# Fitting a minibinder to an Ig-like domain

The surface this binder covers is mostly an exposed loop near the N-terminus of its target, together with parts of the neighbouring strands. It offers aromatic and aliphatic side chains to rest against, backbone groups free to form hydrogen bonds, and charges of both signs. The target is an Ig-like domain-containing protein from Rhabditida, and the binder has 91 residues. All structures and binding effects described here are predicted by computation, not measured.

Target sequence: MEDGSSPSRRPYIRLTSFLNNVTKNAGDEVRFKCEAAGNPLPLQFSWLKNHAPVEKNRKTKIKNREYWSRLVITDLEVLDSGYYQCVVSNSFASVNTTAVLRN

Starting binder sequence: QNLGYNINIQPVSSDGSTVIKASFTKEQLLKLLKIDAKDLSKKEVIKAAKKVFEDLGAEVIAKYQEDNDVYQVMITVDENTKKKVLKYLRQ

Predicted starting complex, target first:
Amino acid sequence: MEDGSSPSRRPYIRLTSFLNNVTKNAGDEVRFKCEAAGNPLPLQFSWLKNHAPVEKNRKTKIKNREYWSRLVITDLEVLDSGYYQCVVSNSFASVNTTAVLRN
Amino acid sequence: QNLGYNINIQPVSSDGSTVIKASFTKEQLLKLLKIDAKDLSKKEVIKAAKKVFEDLGAEVIAKYQEDNDVYQVMITVDENTKKKVLKYLRQ
């Protein structure tokens, strides 16, 4: 009988993309895409604006997949400006990437 | 200032490796790589960028990000390779 452990896969988490600073005009749209790899799964994606969770509403949409998340904000206003952060975590650790949206 | 692009240096989350991150327009990246040809496909541009930094001894992830029309490189380095990569990026 095997000893109950498989050949171990070293746990890790890392970003495979990062957010870019962007400058936009009022009424424009912004798309942020956050990509990562890691083990163990699943990867959890969270979006922050100015250190608080991004509010989901009619102009703000988040799409999550196994290895990436996308934040889309439409009809941009000055108040949408700020620091945007994607935090990716698994049971082992977390990583993040941050960018500035200027409107 | 004369680079036209920004360089960001961060530890990789899990193992403490150093990652150098940079984003480029096509024009900026081709200028950095000293490539005069302008008709390269996105795949060809990515391949050229990876080769340059891999030849410096780094591990490279290079991607085209459609949403922003930029090329991203994430260059994983040790201390010796870090100096070579930064020198290249800052030329």

At the outset, the binder meets the target mainly through its strands. Binder Lys21, Ser23, Gln72 and Met74 gather around target Phe18. Binder Lys63 hydrogen-bonds to target Thr16 and forms a salt bridge with Glu35, while binder Asp67 reaches target Arg31 and Arg70.

Each mutant carries one swap and is compared with the parent, the best design up to that point.

## The binder loop around positions 12 to 15

The first mutant has leucine in place of Val12, and predicted binding is greatly improved. The valine makes no lasting contact, whereas the leucine lies against target Leu15 and forms a hydrogen bond with it, main chain to main chain. Its neighbours engage too: binder Ser13 rests on target Arg14, and binder Ser14 hydrogen-bonds to the backbone of target Ile13. Binder Met74 gives up its contact with Leu15. Leucine's longer reach probably helps seat the loop along the target strand, where the backbones can pair. This mutant becomes the parent.

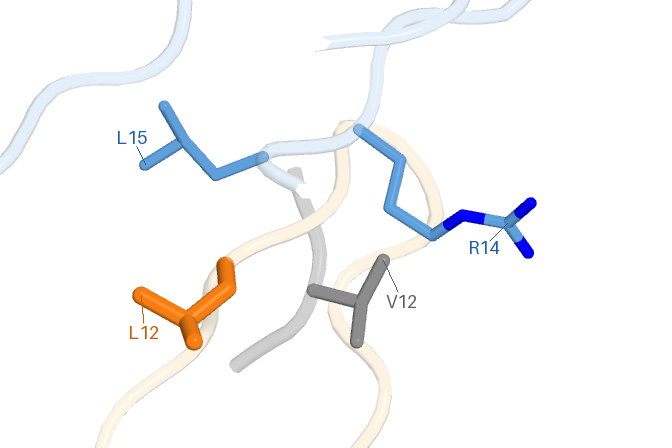
Leucine in place of Val12 near target Arg14 and Leu15, with the old side chain gray, the new one orange and target residues blue. These views use one predicted model apiece and draw its polar contacts as dashes; the discussion ignores those that don't recur across predictions.

With valine in place of Asp15, in the same loop, the binder is predicted to bind much more weakly. Neither side chain holds a steady contact with the target. Yet binder Leu12 and Ser13 lose their hold on target Leu15 and Arg14, and binder Met74 returns to Leu15. Aspartate suits tight turns better than valine does, so it may support the loop's shape. The parent stays.

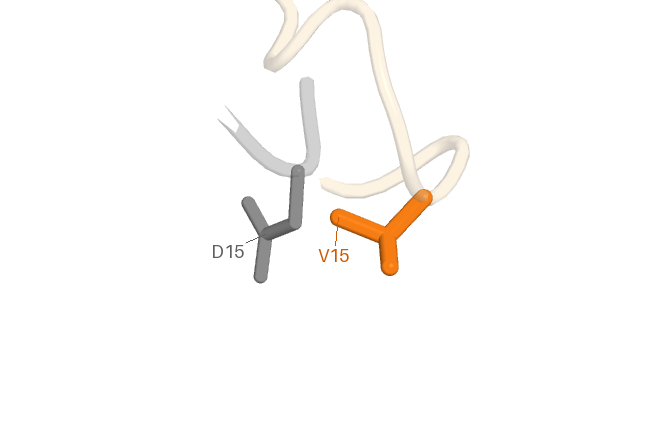
Valine in place of Asp15, with the old binder laid onto the new pose and no target residue close enough to draw.

## The binder strands facing the target loop

Phenylalanine in place of Ile61, on strand 3, sharply reduces predicted binding. The isoleucine only grazes target Arg14 and Thr16, and the mutant has no reliable modelled pose. A light contact need not mean spare room, and the rigid ring may simply not fit. Ile61 is kept.

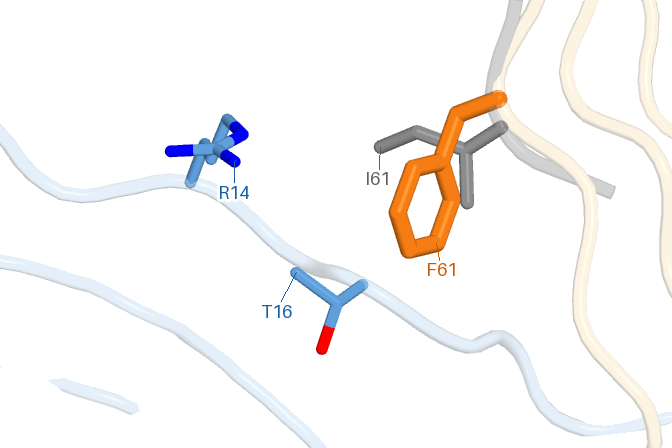
Phenylalanine in place of Ile61, beside target Arg14 and Thr16.

Valine in place of Ala22, on strand 2, also causes a large drop in predicted binding. Both residues merely brush target Phe18. The changes lie elsewhere: binder Leu12 and Ser13 release target Leu15 and Arg14, and binder Met74 regains Leu15. Side chains alternate sides along a strand, so with Lys21 and Ser23 facing the target, position 22 probably points into the binder, where added bulk could disturb the fold.

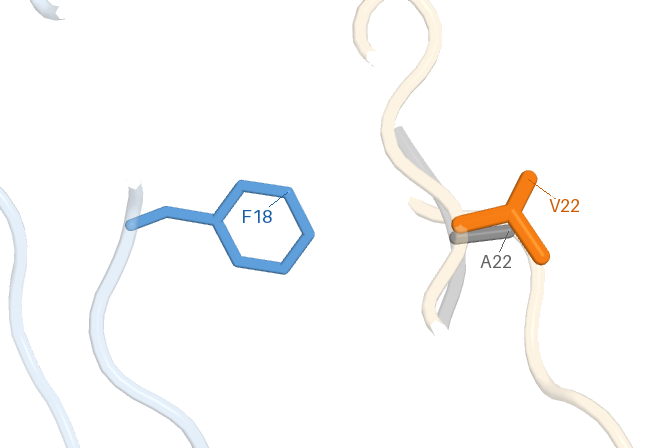
Valine in place of Ala22, near target Phe18.

A mutant with tyrosine in place of Ala22 is predicted to bind more weakly, though the loss is smaller than with valine. The ring makes no more of target Phe18 than alanine does. The loop contacts survive, and binder Lys63 loses its contact with target Ser17. Since tyrosine is larger than valine, size alone cannot set the penalty. The parent keeps its alanine.

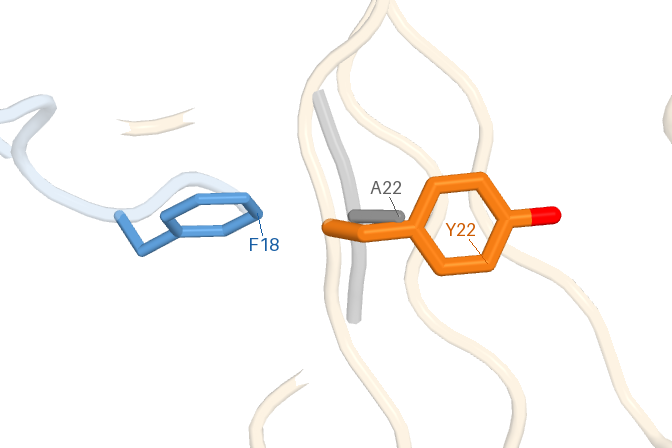
Tyrosine in place of Ala22, near target Phe18.

Methionine in place of Lys63, on strand 3, leaves predicted binding greatly reduced. In the parent, the lysine lies across target Thr16 and Ser17, hydrogen-bonds to the Thr16 backbone and pairs with Glu35. The mutant cannot be placed on the target with confidence. Methionine is similarly long and flexible but lacks the charged amino group, which suggests that the tip of the lysine matters.

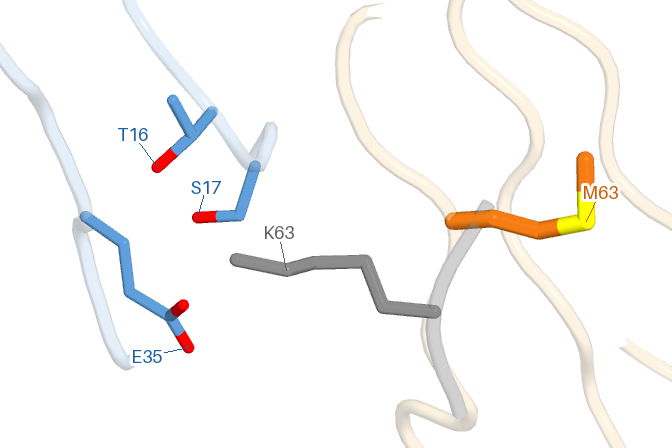
Methionine in place of Lys63, laid onto the earlier design's pose beside target Thr16, Ser17 and Glu35.

With tyrosine in place of Lys63, predicted binding again falls steeply, and no dependable pose emerges. A hydroxyl can donate a hydrogen bond, but this one sits on a rigid ring and has no positive charge to offer target Glu35. Lysine stays.

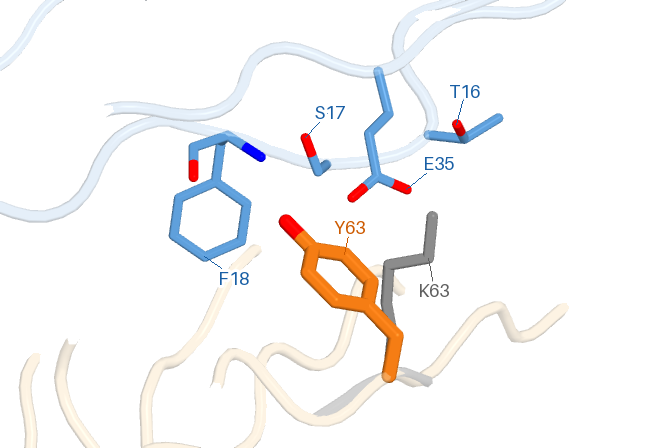
Tyrosine in place of Lys63, laid onto the earlier design's pose beside target Thr16, Ser17, Phe18 and Glu35.

Back on strand 2, isoleucine in place of Ala22 is predicted to bind far more weakly. Contact with target Phe18 remains marginal. As with valine, binder Leu12 and Ser13 come away from target Leu15 and Arg14, while binder Met74 picks up Leu15. Binder Asp67 gains a salt bridge to target Arg70, which does not make up the difference. Valine and isoleucine both branch right beside the backbone, and that shape may be especially awkward here.

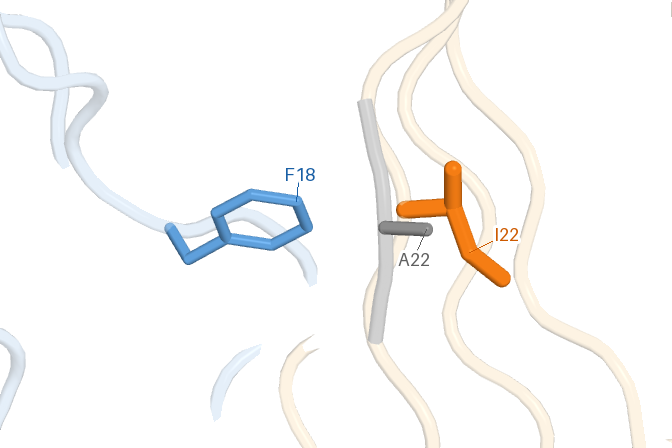
Isoleucine in place of Ala22, near target Phe18.

Phenylalanine in place of Lys63 brings another large reduction in predicted binding. The mutant's position on the target is uncertain, so its contacts cannot be read. The ring can reproduce neither lysine's hydrogen bond to the target Thr16 backbone nor its salt bridge to Glu35, a likely reason for the loss.

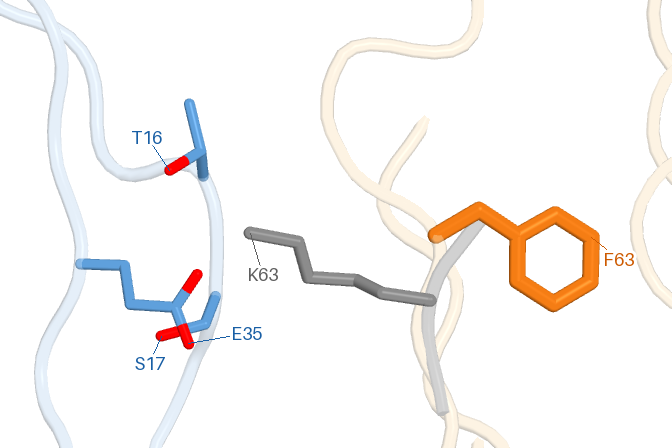
Phenylalanine in place of Lys63, laid onto the earlier design's pose beside target Thr16, Ser17 and Glu35.

On strand 4, phenylalanine in place of Gln72 makes predicted binding much weaker. The glutamine rests on target Phe18 and hydrogen-bonds both to its backbone and to Asn20. The mutant yields no trustworthy pose. Although a ring might seem a natural partner for Phe18, it would leave those polar groups unanswered. The parent carries on.

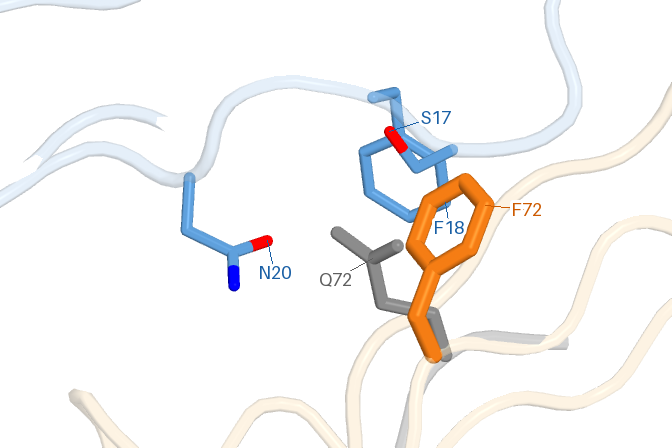
Phenylalanine in place of Gln72, laid onto the earlier design's pose beside target Ser17, Phe18 and Asn20.

## The binder's N-terminal loops and strand 2

Serine in place of Asn6 improves predicted binding. Neither residue at this loop position makes a sustained contact with the target, so the contacts do not explain the gain. An effect on the binder's own conformation is possible. The new parent carries Ser6 and Leu12.

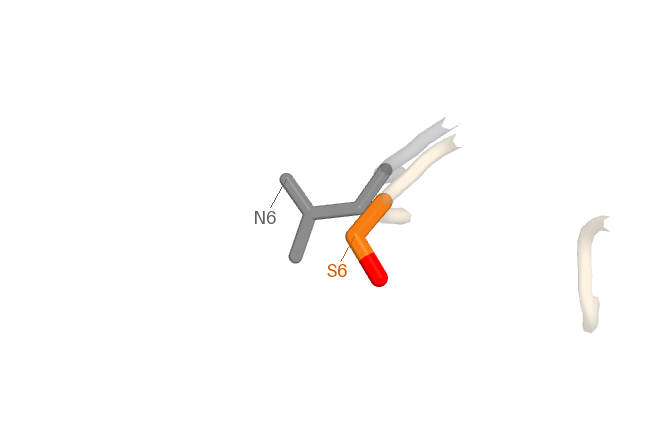
Serine in place of Asn6, with no target residue close enough to draw.

Given glycine in place of Leu12, the binder is predicted to bind far less tightly. Position 12 loses both its side-chain contact and its backbone hydrogen bond with target Leu15. Binder Ser13 leaves target Arg14, and binder Ser14 no longer bonds to target Ile13. Glycine has the backbone groups needed for pairing, so it seems to take the leucine side chain to hold them in position. Leu12 is retained.

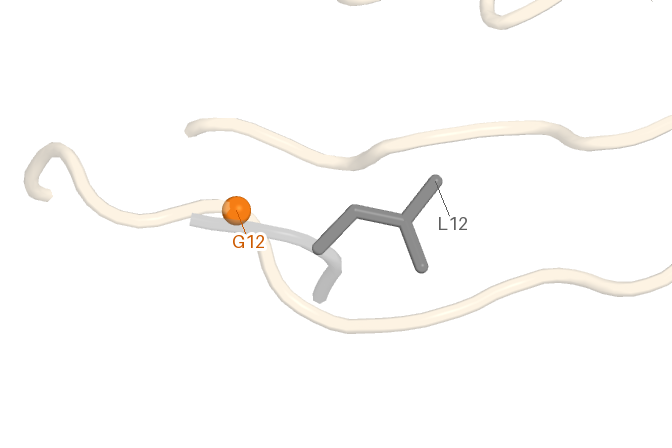
Glycine in place of Leu12, with the old binder laid onto the new pose and no target residue close enough to draw.

Predicted binding is reduced by glycine in place of Lys21, on strand 2, though less severely. The lysine lies against target Phe18, which glycine hardly reaches. Binder Lys63 also loses its packing against target Thr16, and binder Gln72 its hydrogen bond to target Asn20, while binder Gln10 gains one to target Thr97. Lysine's hydrocarbon stem probably serves as a nonpolar cover for the ring, and glycine may also loosen the strand. The swap is not kept.

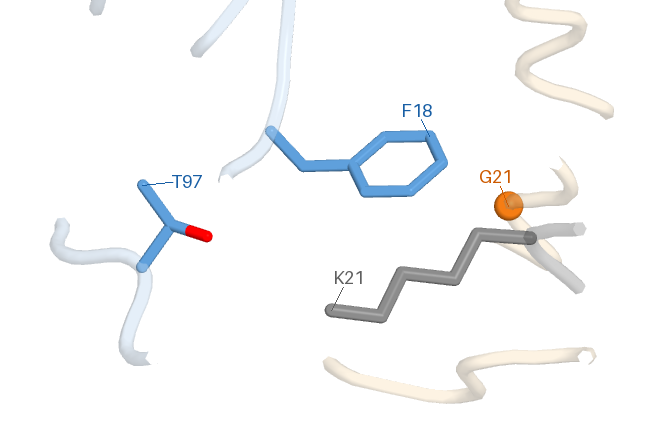
Glycine in place of Lys21, with target Phe18 and Thr97.

## The polar side chains on binder strands 3 and 4

Glutamate in place of Gln72 greatly reduces predicted binding. The parent's contacts with target Phe18 and Asn20 give way to a complex that cannot be modelled with confidence. Glutamate has nearly the shape of glutamine, but adds a negative charge and cannot donate a hydrogen bond. Phenylalanine cannot donate one either, so both results suggest that this site needs the amide.

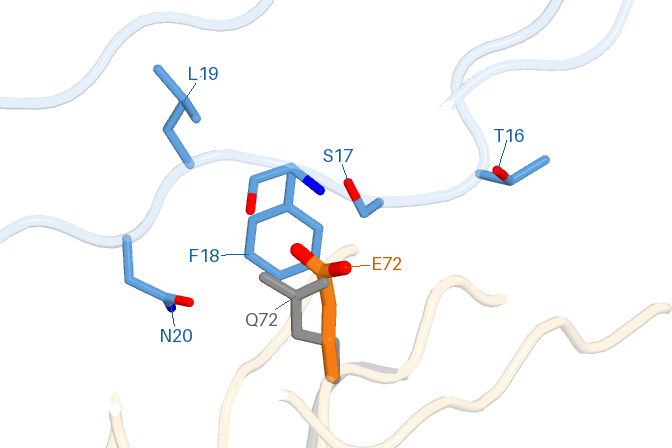
Glutamate in place of Gln72, laid onto the earlier design's pose beside target Thr16, Ser17, Phe18, Leu19 and Asn20.

The mutant with glutamine in place of Lys63 is also predicted to bind much more weakly, and it has no reliable pose. Glutamine could in principle donate a hydrogen bond to the target Thr16 backbone, but it cannot form the salt bridge with Glu35. Polarity alone appears insufficient.

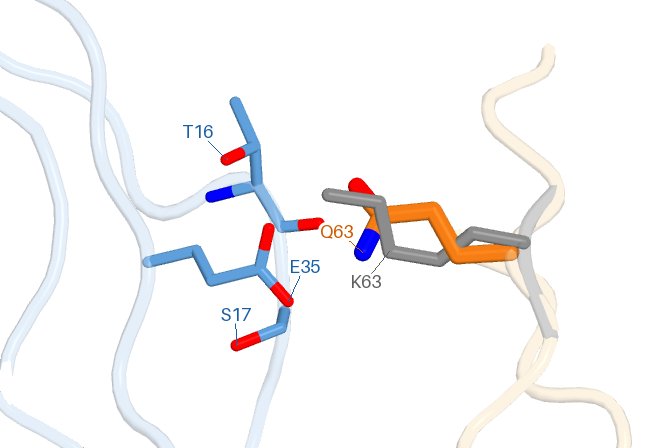
Glutamine in place of Lys63, laid onto the earlier design's pose beside target Thr16, Ser17 and Glu35.

Asparagine in place of Lys63 lowers predicted binding by a wide margin too. Here the contacts can be read: asparagine keeps the hydrogen bond to the target Thr16 backbone, but loses the salt bridge and the packing against Thr16, Ser17 and Glu35. Binder Leu12 and Ser13 also part from target Leu15 and Arg14. Every replacement tried at position 63 removes the positive charge, which makes that the likeliest shared cause. The parent keeps Lys63.

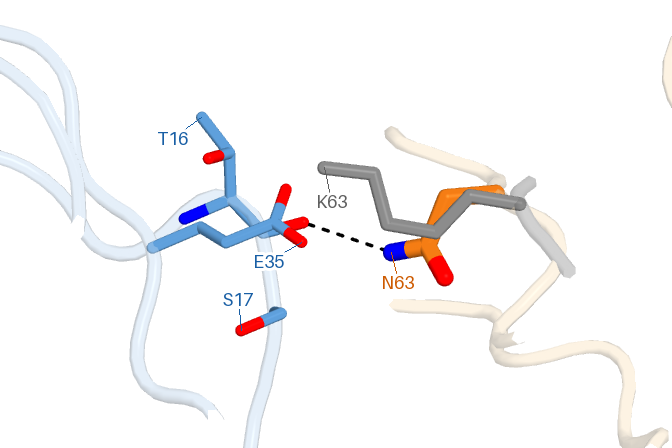
Asparagine in place of Lys63, beside target Thr16, Ser17 and Glu35.

## The binder loop along the target strand

With isoleucine in place of Ser13, the binder is predicted to bind more tightly. Old and new side chains both rest on target Arg14, so no new partner accounts for the gain. Isoleucine may cover more of the arginine's hydrocarbon stem, and its preference for an extended backbone may help the loop lie along the target strand. It joins Ser6 and Leu12 in the new parent.

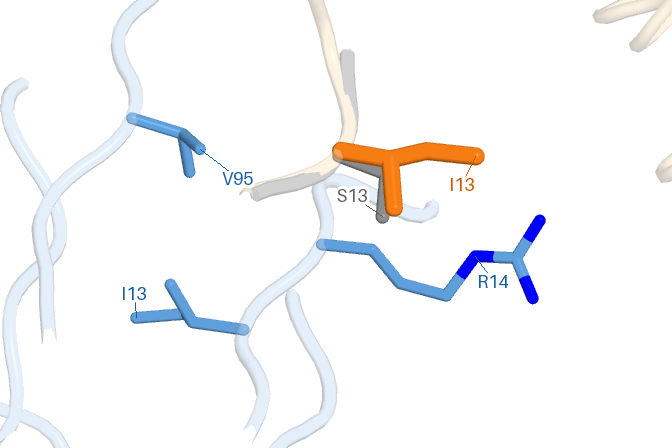
Isoleucine in place of binder Ser13, near target Ile13, Arg14 and Val95.

Next door, isoleucine in place of Leu12 sharply reduces predicted binding. The contact and backbone hydrogen bond with target Leu15 disappear. Binder Ile13 leaves target Arg14, and binder Ser14 loses its bonds to target Ile13. Isoleucine has the same atoms as leucine but branches closer to the backbone, like the original valine. Valine, glycine and isoleucine all leave this loop disengaged, which points to a need for leucine's particular shape.

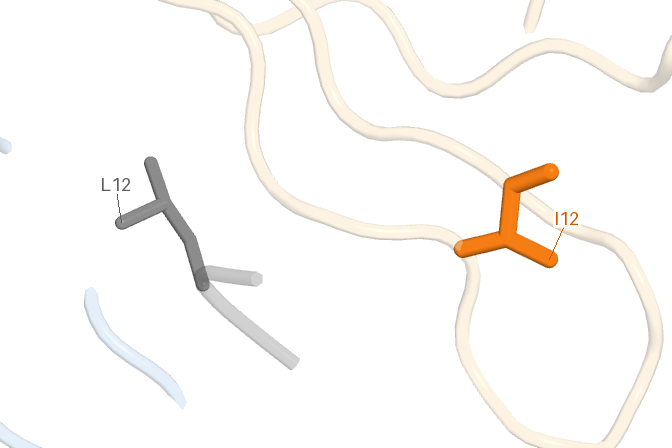
Isoleucine in place of Leu12, with the old binder laid onto the new pose and no target residue close enough to draw.

Methionine in place of binder Ile13 is predicted to bind far more weakly. The isoleucine sits on target Arg14, whereas the mutant has no convincing pose. The contacts do not explain why, although the longer, more flexible chain may be harder to accommodate than either serine or isoleucine. The parent stands.

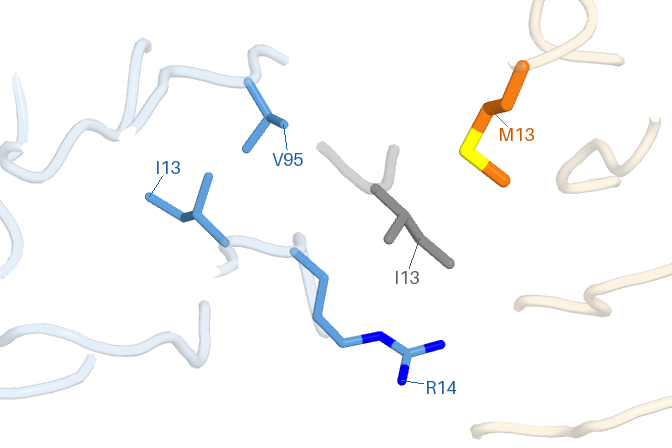
Methionine in place of binder Ile13, laid onto the earlier design's pose near target Ile13, Arg14 and Val95.

## The interface as a whole

The best design has serine in place of Asn6, leucine in place of Val12 and isoleucine in place of Ser13. Its modelled interface is confident, and its predicted binding is greatly improved over the starting binder.

Final binder sequence: QNLGYSINIQPLISDGSTVIKASFTKEQLLKLLKIDAKDLSKKEVIKAAKKVFEDLGAEVIAKYQEDNDVYQVMITVDENTKKKVLKYLRQ

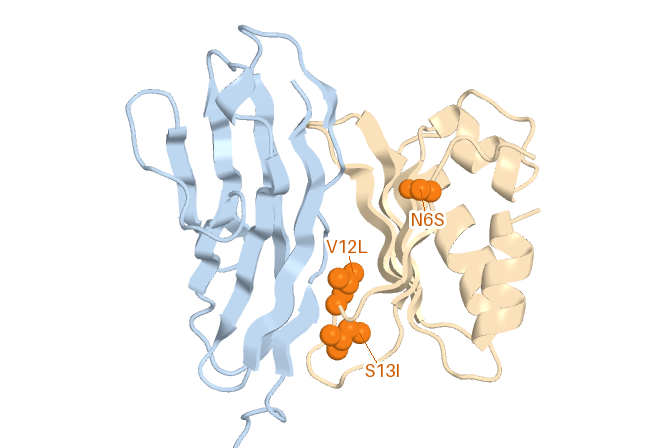
The whole final complex, with the target pale blue, the binder pale orange and the side chains that differ from the start as orange spheres.

The predictions favor a binder that extends its hold from the target loop onto the strand formed by Ile13, Arg14 and Leu15. That takes leucine at binder position 12, against target Leu15, and is helped by isoleucine at 13, over target Arg14. Binder Ser14 adds hydrogen bonds to the target backbone.

Along the target loop, they favor a long, positively charged side chain at binder position 63, where lysine bridges Thr16 and Glu35. They also favor an amide at 72 for the Phe18 backbone and Asn20, and a side chain at 21 long enough to cover Phe18. Binder Ser23, Asp67 and Met74 contribute contacts in the model, but no swap tests them. Serine is preferred to asparagine at position 6, for reasons the contacts leave open.

The swaps to avoid, on these predictions, are neutral residues at 63, an acid or ring at 72, glycine at 12 or 21, valine or isoleucine at 12, and methionine at 13. Positions with little or no target contact call for care as well: the predictions favor keeping aspartate at 15 over valine, isoleucine at 61 over phenylalanine, and a small alanine at 22.